Biochemist: The target is the WIF domain of the Drosophila melanogaster tyrosine-protein kinase Dnt: VFLNPVEVMRLLGVSAEVYYVREGHINNYALNFIVPVPANVKDISFTWQSLAGRGLPYSINVVSSDQEVLPRPAINVSHSGEIPTTIQTWSIALKCSGLKAAEVDVTVSLEVVLNRSLNNVTHLVFRRKKIC

The starting design is an 81-residue minibinder: GLIRKIIDLIQSFQDLENPYLVELLKNQVYNLLIDEVFEILREVKEAGVSEEEYYEIREELIEIAEEIHEEINEIIDELAQ

Where do they meet?

Structural biologist: Every structure and outcome here is predicted, and none is measured. The binder's second helix lies across a hydrophobic patch of the target formed by Val8, Leu12, Val14 and Phe33. It continues past target Tyr29 to a polar loop carrying Arg22, Glu23 and His25. The binder's third helix also reaches that loop and Tyr29.

Biochemist: Let's compare each mutant with the incumbent, the best design so far. Binder Glu23 hydrogen-bonds to target Tyr29 and rests against Phe33. Which way does binding move with E23A?

Structural biologist: Predicted binding stays about level, so the starting design remains the incumbent. Ala23 still touches target Phe33 and bonds to Tyr29 through its backbone, which suggests that the carboxylate is dispensable.

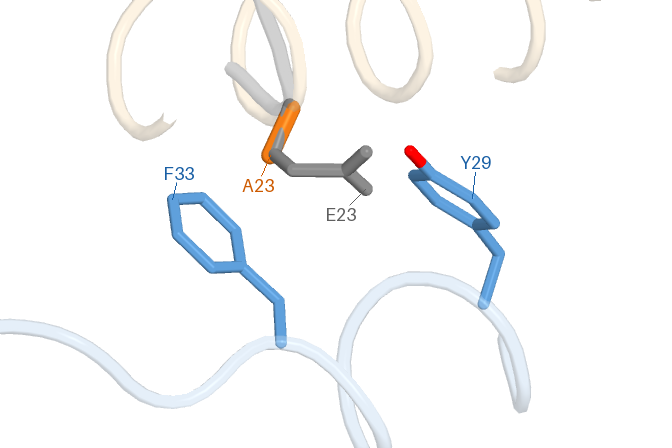
E23A beside target Tyr29 and Phe33, with the old side chain in gray, the new one in orange and target residues in blue. Here and below, any dashes link polar atoms that lie close in one sampled model; the text counts only contacts that most of the models share.

Biochemist: E23W replaces that same glutamate, next to target Tyr29 and Phe33. If I drop it from the panel, do I miss a better binder?

Structural biologist: No, it is predicted to bind about the same. The tryptophan spreads over target Leu12, Val18, Tyr29, Ala30 and Phe33, but binder Leu24 loses target Leu12, and binder Arg58 loses its hydrogen bond. The gains and losses may cancel.

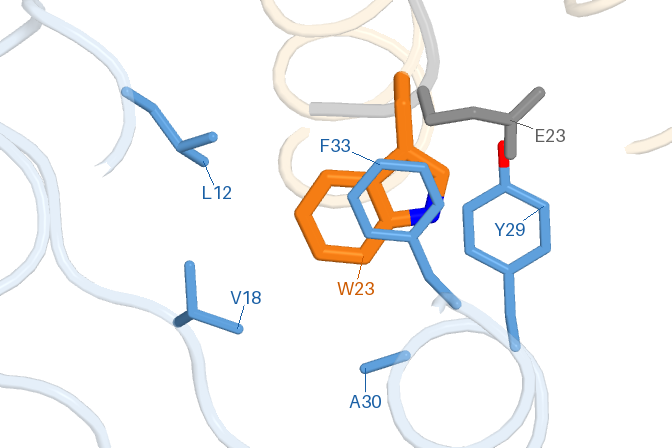
E23W with target Leu12, Val18, Tyr29, Ala30 and Phe33.

Biochemist: Binder Leu21, in helix 2, sits against target Leu12 and Val14. Is L21V predicted to strengthen or weaken binding?

Structural biologist: Neither. The shorter valine only grazes target Leu12, while binder Phe13 meets target Val14 and binder Tyr20 meets target Phe33. These neighbours may make up for the lost packing.

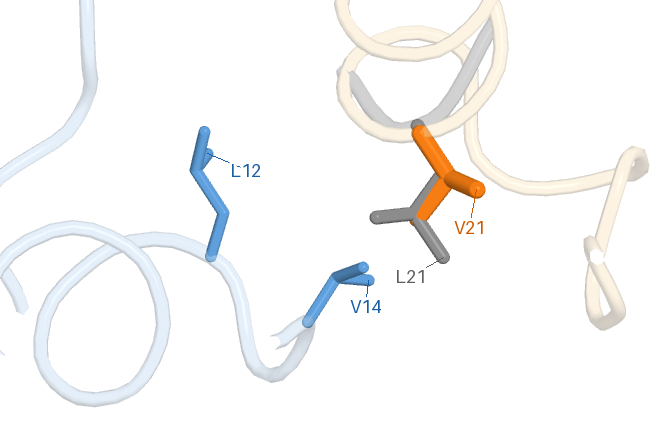
L21V with target Leu12 and Val14.

Biochemist: Farther along helix 2, Phe38 lies against target Glu23 and His25. I wonder whether F38E makes a weaker binder.

Structural biologist: Yes, predicted binding is weaker, so Phe38 stays. The glutamate forms a salt bridge with target Arg22, but it loses His25 and brings its negative charge close to target Glu23. Repulsion and the missing ring probably outweigh the new bridge.

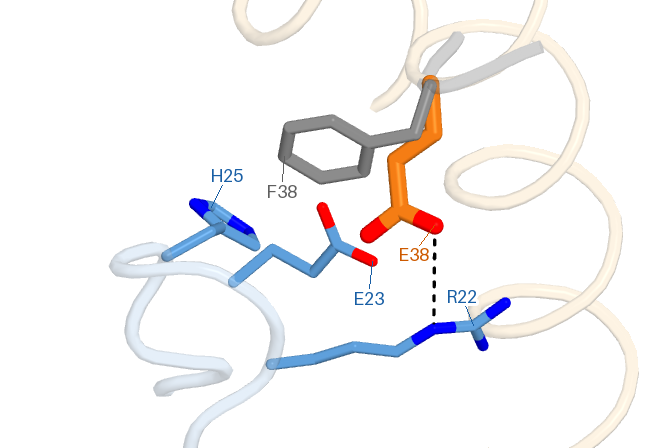
F38E with target Arg22, Glu23 and His25.

Biochemist: Binder Glu66, in helix 3, just brushes target His25. In which direction does E66N take binding?

Structural biologist: The prediction is essentially flat. Asn66 makes no lasting contact with the target, and there was probably little to lose at so marginal a position.

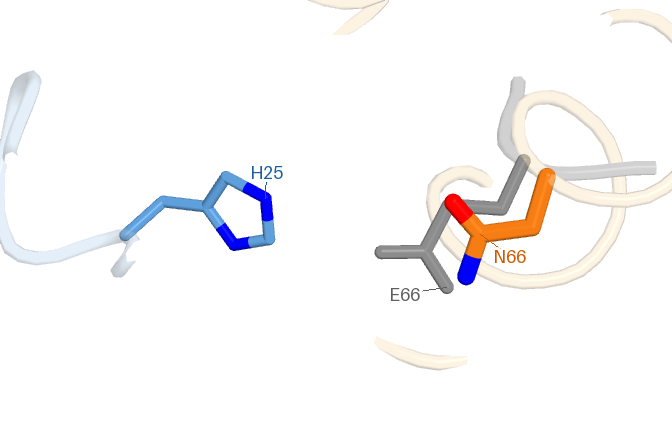
E66N with target His25.

Biochemist: Binder Ile62, a turn away, leans on target His25. I'm tempted to drop I62N. Would I be overlooking an improvement?

Structural biologist: No, drop it, because predicted binding declines. Asn62 still touches the histidine, but binder Phe38 no longer does, and binder Leu24 loses target Val8. I infer that a hydrophobic side chain supports the packing around His25 better than a polar amide, which is costly to shield from water.

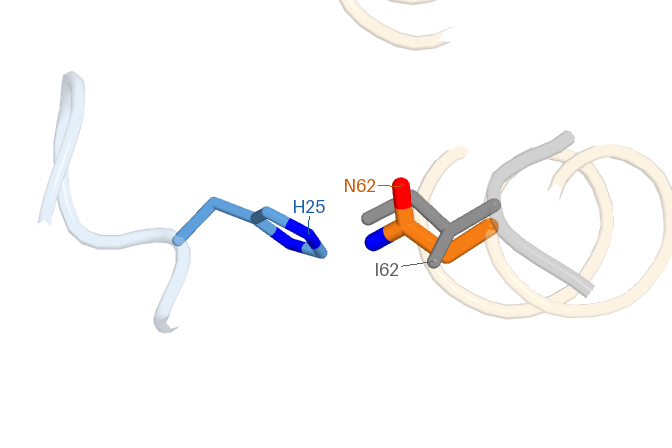
I62N with target His25.

Biochemist: Back in helix 2, Lys26 lies along target Tyr29. Should K26F strengthen binding or weaken it?

Structural biologist: It is predicted to weaken it. Phe26 finds no stable contact, and target Tyr29 also loses its hydrogen bond with binder Glu23 and its packing with binder Asn27, though binder Tyr30 now touches it. A rigid ring seems to fit here less well than a flexible chain.

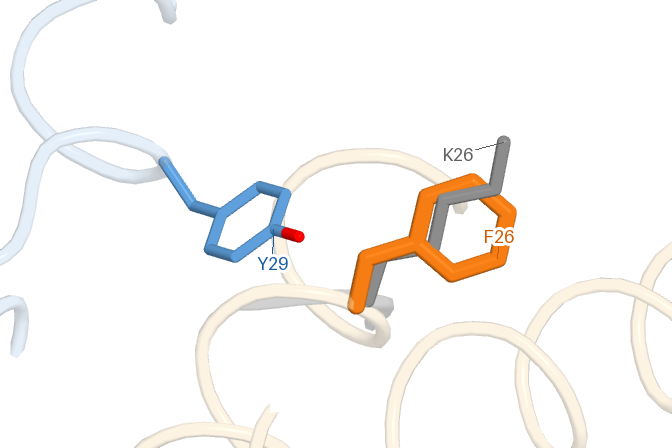
K26F with target Tyr29.

Biochemist: Binder Arg58, in helix 3, hydrogen-bonds to the backbone of target Glu23. Could you tell me whether R58Y weakens the binder?

Structural biologist: It comes out about equivalent in predicted binding. Tyr58 bonds to target His25 instead, so one polar link to this loop may substitute for another.

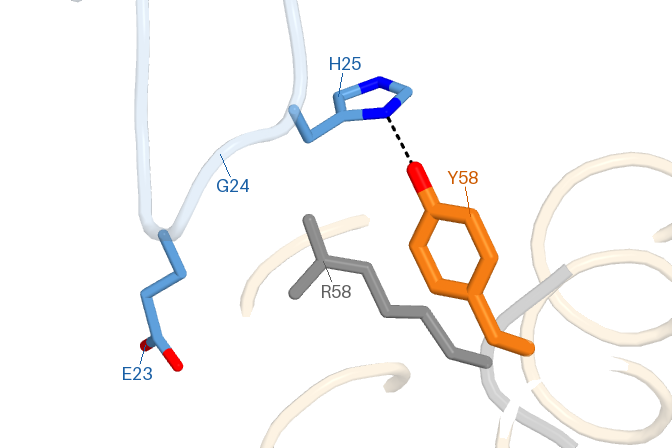
R58Y with target Glu23, Gly24 and His25.

Biochemist: Binder Leu24, in helix 2, nestles among target Val8, Leu12 and Val14. Where does binding go with L24V?

Structural biologist: Hardly anywhere, by the prediction, and the starting design is still the incumbent. Valine gives up target Val8 but keeps Leu12 and Val14, which appears to be enough hydrophobic contact.

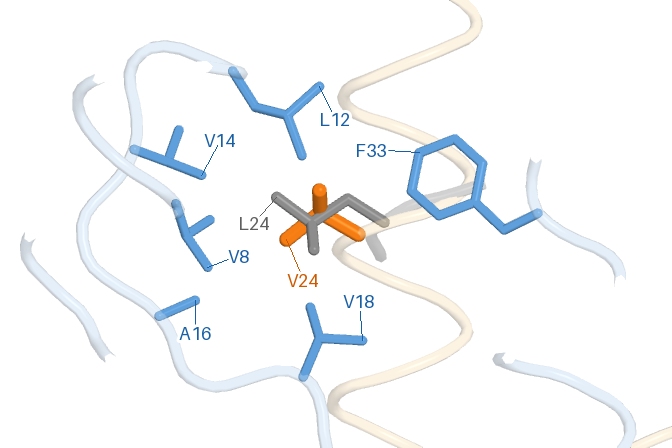
L24V with target Val8, Leu12, Val14 and their neighbours.

Biochemist: Binder Tyr20, near the start of helix 2, touches target Leu12 and Pro36. Would skipping Y20D mean missing a better binder?

Structural biologist: Yes, keep it. It is predicted to bind better and becomes the incumbent. Asp20 retains target Pro36 and forms a salt bridge with Lys129, while binder Tyr30 gains contact with target Tyr29. An acid plausibly suits the nearby lysine, although the bridge need not be the whole explanation.

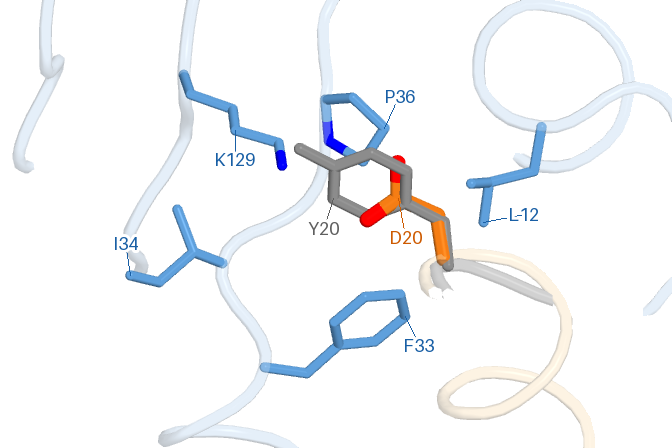
Y20D with target Leu12, Phe33, Ile34, Pro36 and Lys129.

Biochemist: With Asp20 in place, binder Leu24 contacts target Val8, Leu12, Val14 and Ala16. Is L24Y expected to tighten or loosen binding?

Structural biologist: It is expected to loosen it greatly, so Leu24 stays. The mutant cannot be placed reliably on the target, which leaves no new contacts to interpret. Since leucine and valine both fit, I suspect tyrosine is too bulky or too polar for this patch.

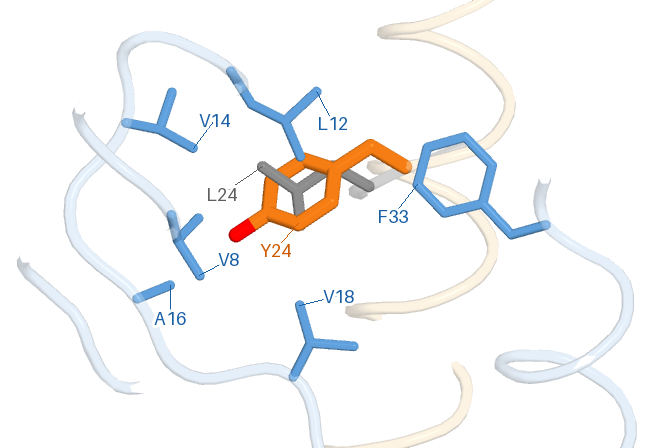
L24Y with target Val8, Leu12, Val14, Ala16, Val18 and Phe33.

Biochemist: Phe13, in a binder loop, only skims target Val14. I was wondering whether F13Y weakens binding.

Structural biologist: It strengthens predicted binding, in fact, and the incumbent now carries both F13Y and Y20D. Tyr13 also only skims target Val14, and the bridge from binder Asp20 to target Lys129 disappears. The contacts don't explain this gain.

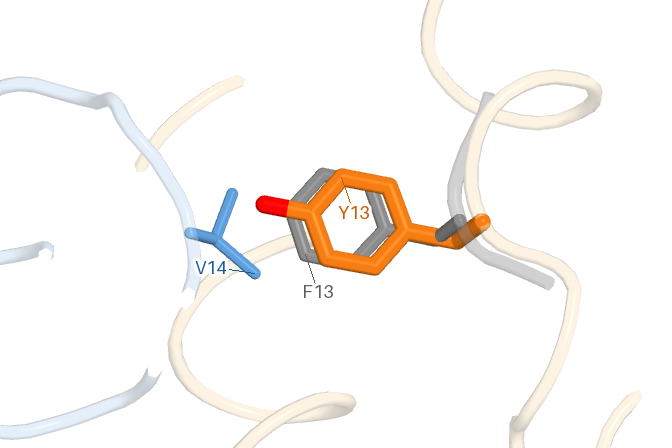
F13Y with target Val14.

Biochemist: Binder Asp8, in helix 1, has no consistent contact with the target. Does D8E move binding up or down?

Structural biologist: Neither, as computed. Glu8 does not engage the target either. The bridge between binder Asp20 and target Lys129 returns with no clear benefit, which cautions against giving it much weight.

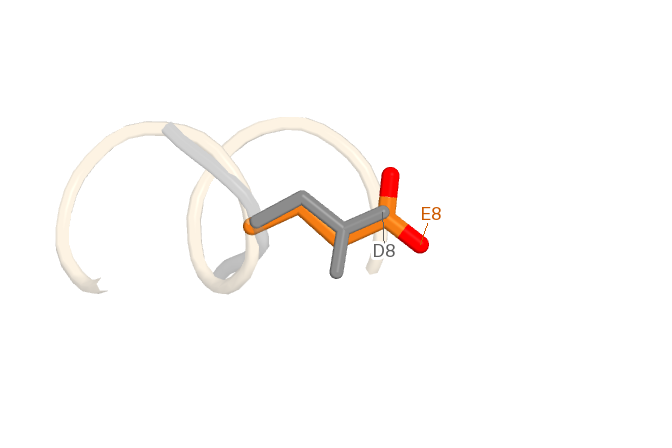
D8E, with no target residue near enough to be drawn.

Biochemist: The incumbent's Asp20 rests on target Pro36, and D20Y restores the original residue. Do I lose a better binder by leaving it out?

Structural biologist: No, predicted binding is about the same, so Asp20 stays. Tyr20 also touches target Pro36, and binder Ile34 settles against target His25. Aspartate's earlier advantage does not show with Tyr13 present, so it may depend on the surrounding sequence.

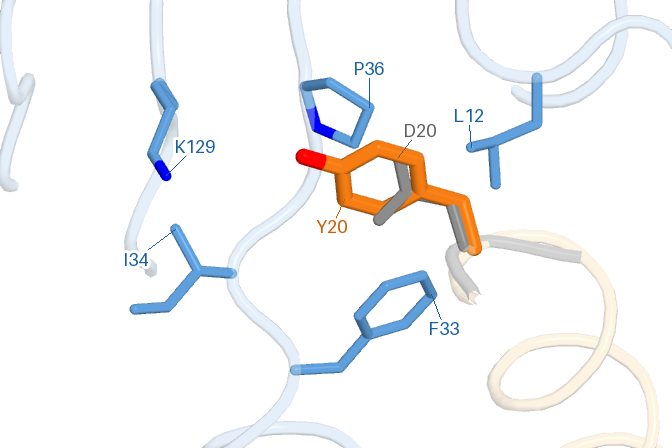
D20Y with target Leu12, Phe33, Ile34, Pro36 and Lys129.

Biochemist: Binder Gln11, in helix 1, has no regular partner on the target. Is Q11L predicted to help or hurt binding?

Structural biologist: Neither. Leu11 finds no partner either, and added hydrophobicity presumably offers little without a surface to cover.

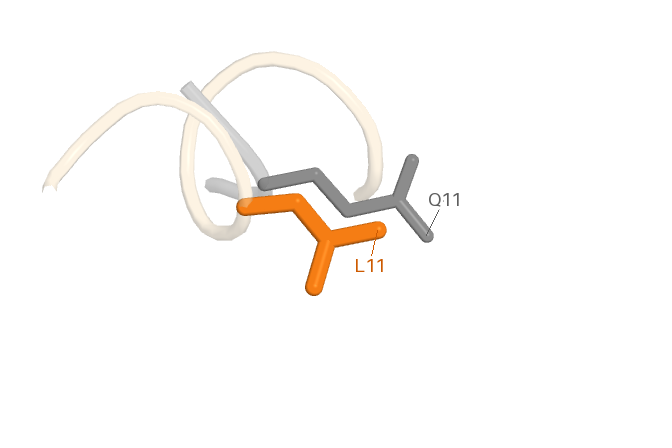
Q11L, with no target residue close enough to show.

Biochemist: Glu17, in a binder loop, also lacks a lasting target contact. Might the charge reversal E17K make a weaker binder?

Structural biologist: The prediction is an equivalent one. Lys17 remains unengaged. Elsewhere, binder Asp20 pairs with target Lys129 and binder Tyr55 touches and hydrogen-bonds to target Arg116, yet the incumbent stands.

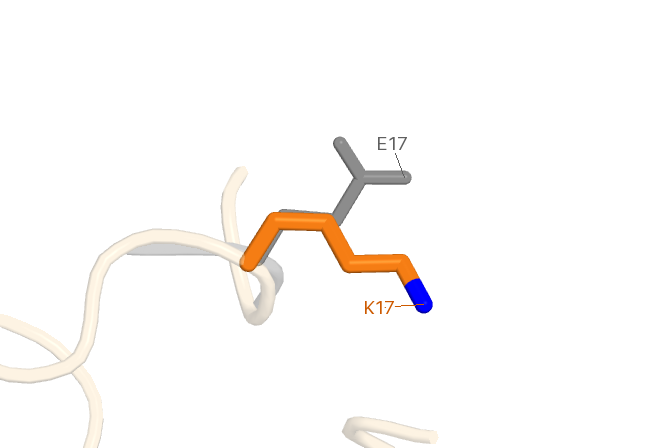
E17K, with no target residue within drawing range.

Biochemist: Binder Tyr30, midway along helix 2, hydrogen-bonds to target His25 and lies against target Asn27. Which way does Y30S send binding?

Structural biologist: Sharply downward in the prediction, so Tyr30 stays. No trustworthy arrangement of the complex emerges. Serine keeps a hydroxyl, but it is probably too short to reach the histidine and has no ring to supply the packing. This mutation cannot tell us which loss matters more.

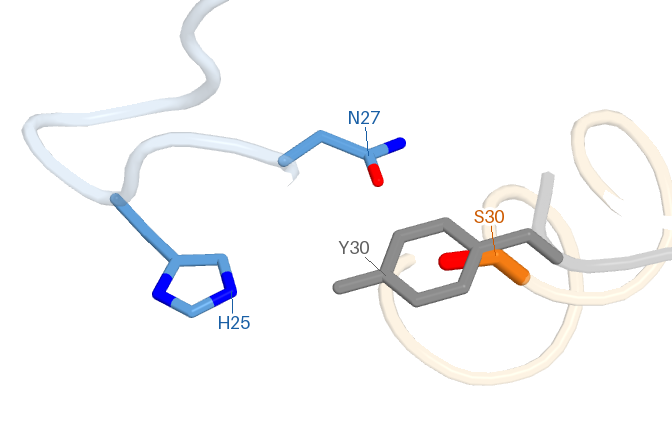
Y30S with target His25 and Asn27.

Biochemist: K26M changes the binder lysine that lies along target Tyr29. Would dropping it cost me a better binder?

Structural biologist: No, modelled binding is about equal, and Lys26 stays. Met26 keeps the contact with target Tyr29 that phenylalanine lost. That suggests a flexible, unbranched chain matters more here than a positive charge.

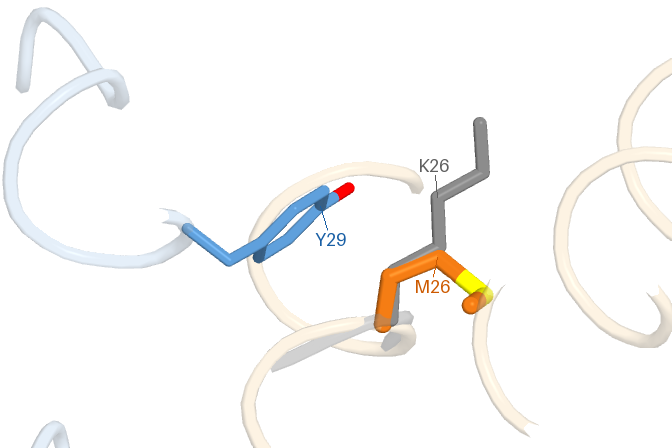
K26M with target Tyr29.

Biochemist: In the incumbent, Ile34 of helix 2 makes only glancing contact with target Arg22 and His25. Is I34L predicted to strengthen or weaken binding?

Structural biologist: It is predicted to strengthen it, so the mutation is kept. Leu34 packs against both residues. Target Arg22 also gains a backbone hydrogen bond from binder Asn31 and contact with binder Phe38, and binder Asp20 again bridges to target Lys129. Moving the branch point one carbon outward probably lets a side chain of the same size fit the loop more closely.

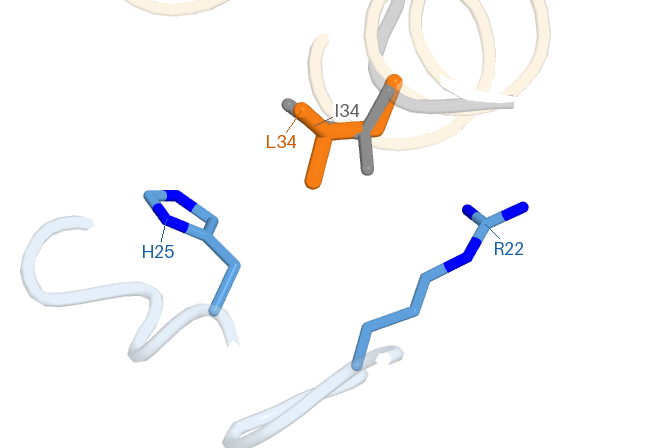
I34L with target Arg22 and His25.

Biochemist: Which design is best overall?

Structural biologist: The one carrying F13Y, Y20D and I34L. It is predicted to bind far better than the starting design, and its interface is modelled with confidence. Its sequence is: GLIRKIIDLIQSYQDLENPDLVELLKNQVYNLLLDEVFEILREVKEAGVSEEEYYEIREELIEIAEEIHEEINEIIDELAQ

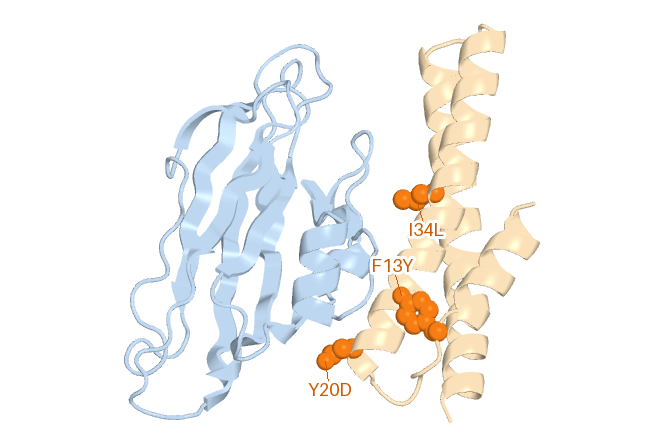
The whole final complex, with the target in pale blue, the binder in pale orange and the side chains changed by F13Y, Y20D and I34L as orange spheres.

Biochemist: What does this target want from a binder, then?

Structural biologist: The predictions favor an interface carried by helix 2 and supported by helix 3. They favor a modest aliphatic side chain, leucine or valine, at binder position 24 against target Leu12 and Val14, and tyrosine at binder position 30 to reach target His25 and Asn27. Around the target loop from Arg22 to His25, they prefer well-fitted hydrophobic packing from binder Leu34, Phe38 and Ile62, even though the loop is polar. Salt bridges flank that packing in the final model, from binder Asp35 to target Arg22 and from binder Arg42 to target Glu23, though no mutant tests them.

Beside target Tyr29, binder position 26 suits a flexible chain such as lysine or methionine. Tyrosine is favored at binder position 13 for unclear reasons, while aspartate at 20 helps in one background and ties with tyrosine in another. Binder positions 21, 23 and 58 tolerate the replacements tried, and mutations at 8, 11, 17 and 66 make little difference.

Above all, the predictions advise against tyrosine at binder position 24 and against cutting Tyr30 down to serine. They also disfavor phenylalanine at 26, a polar amide at 62 and an acid at 38, next to the target's Glu23.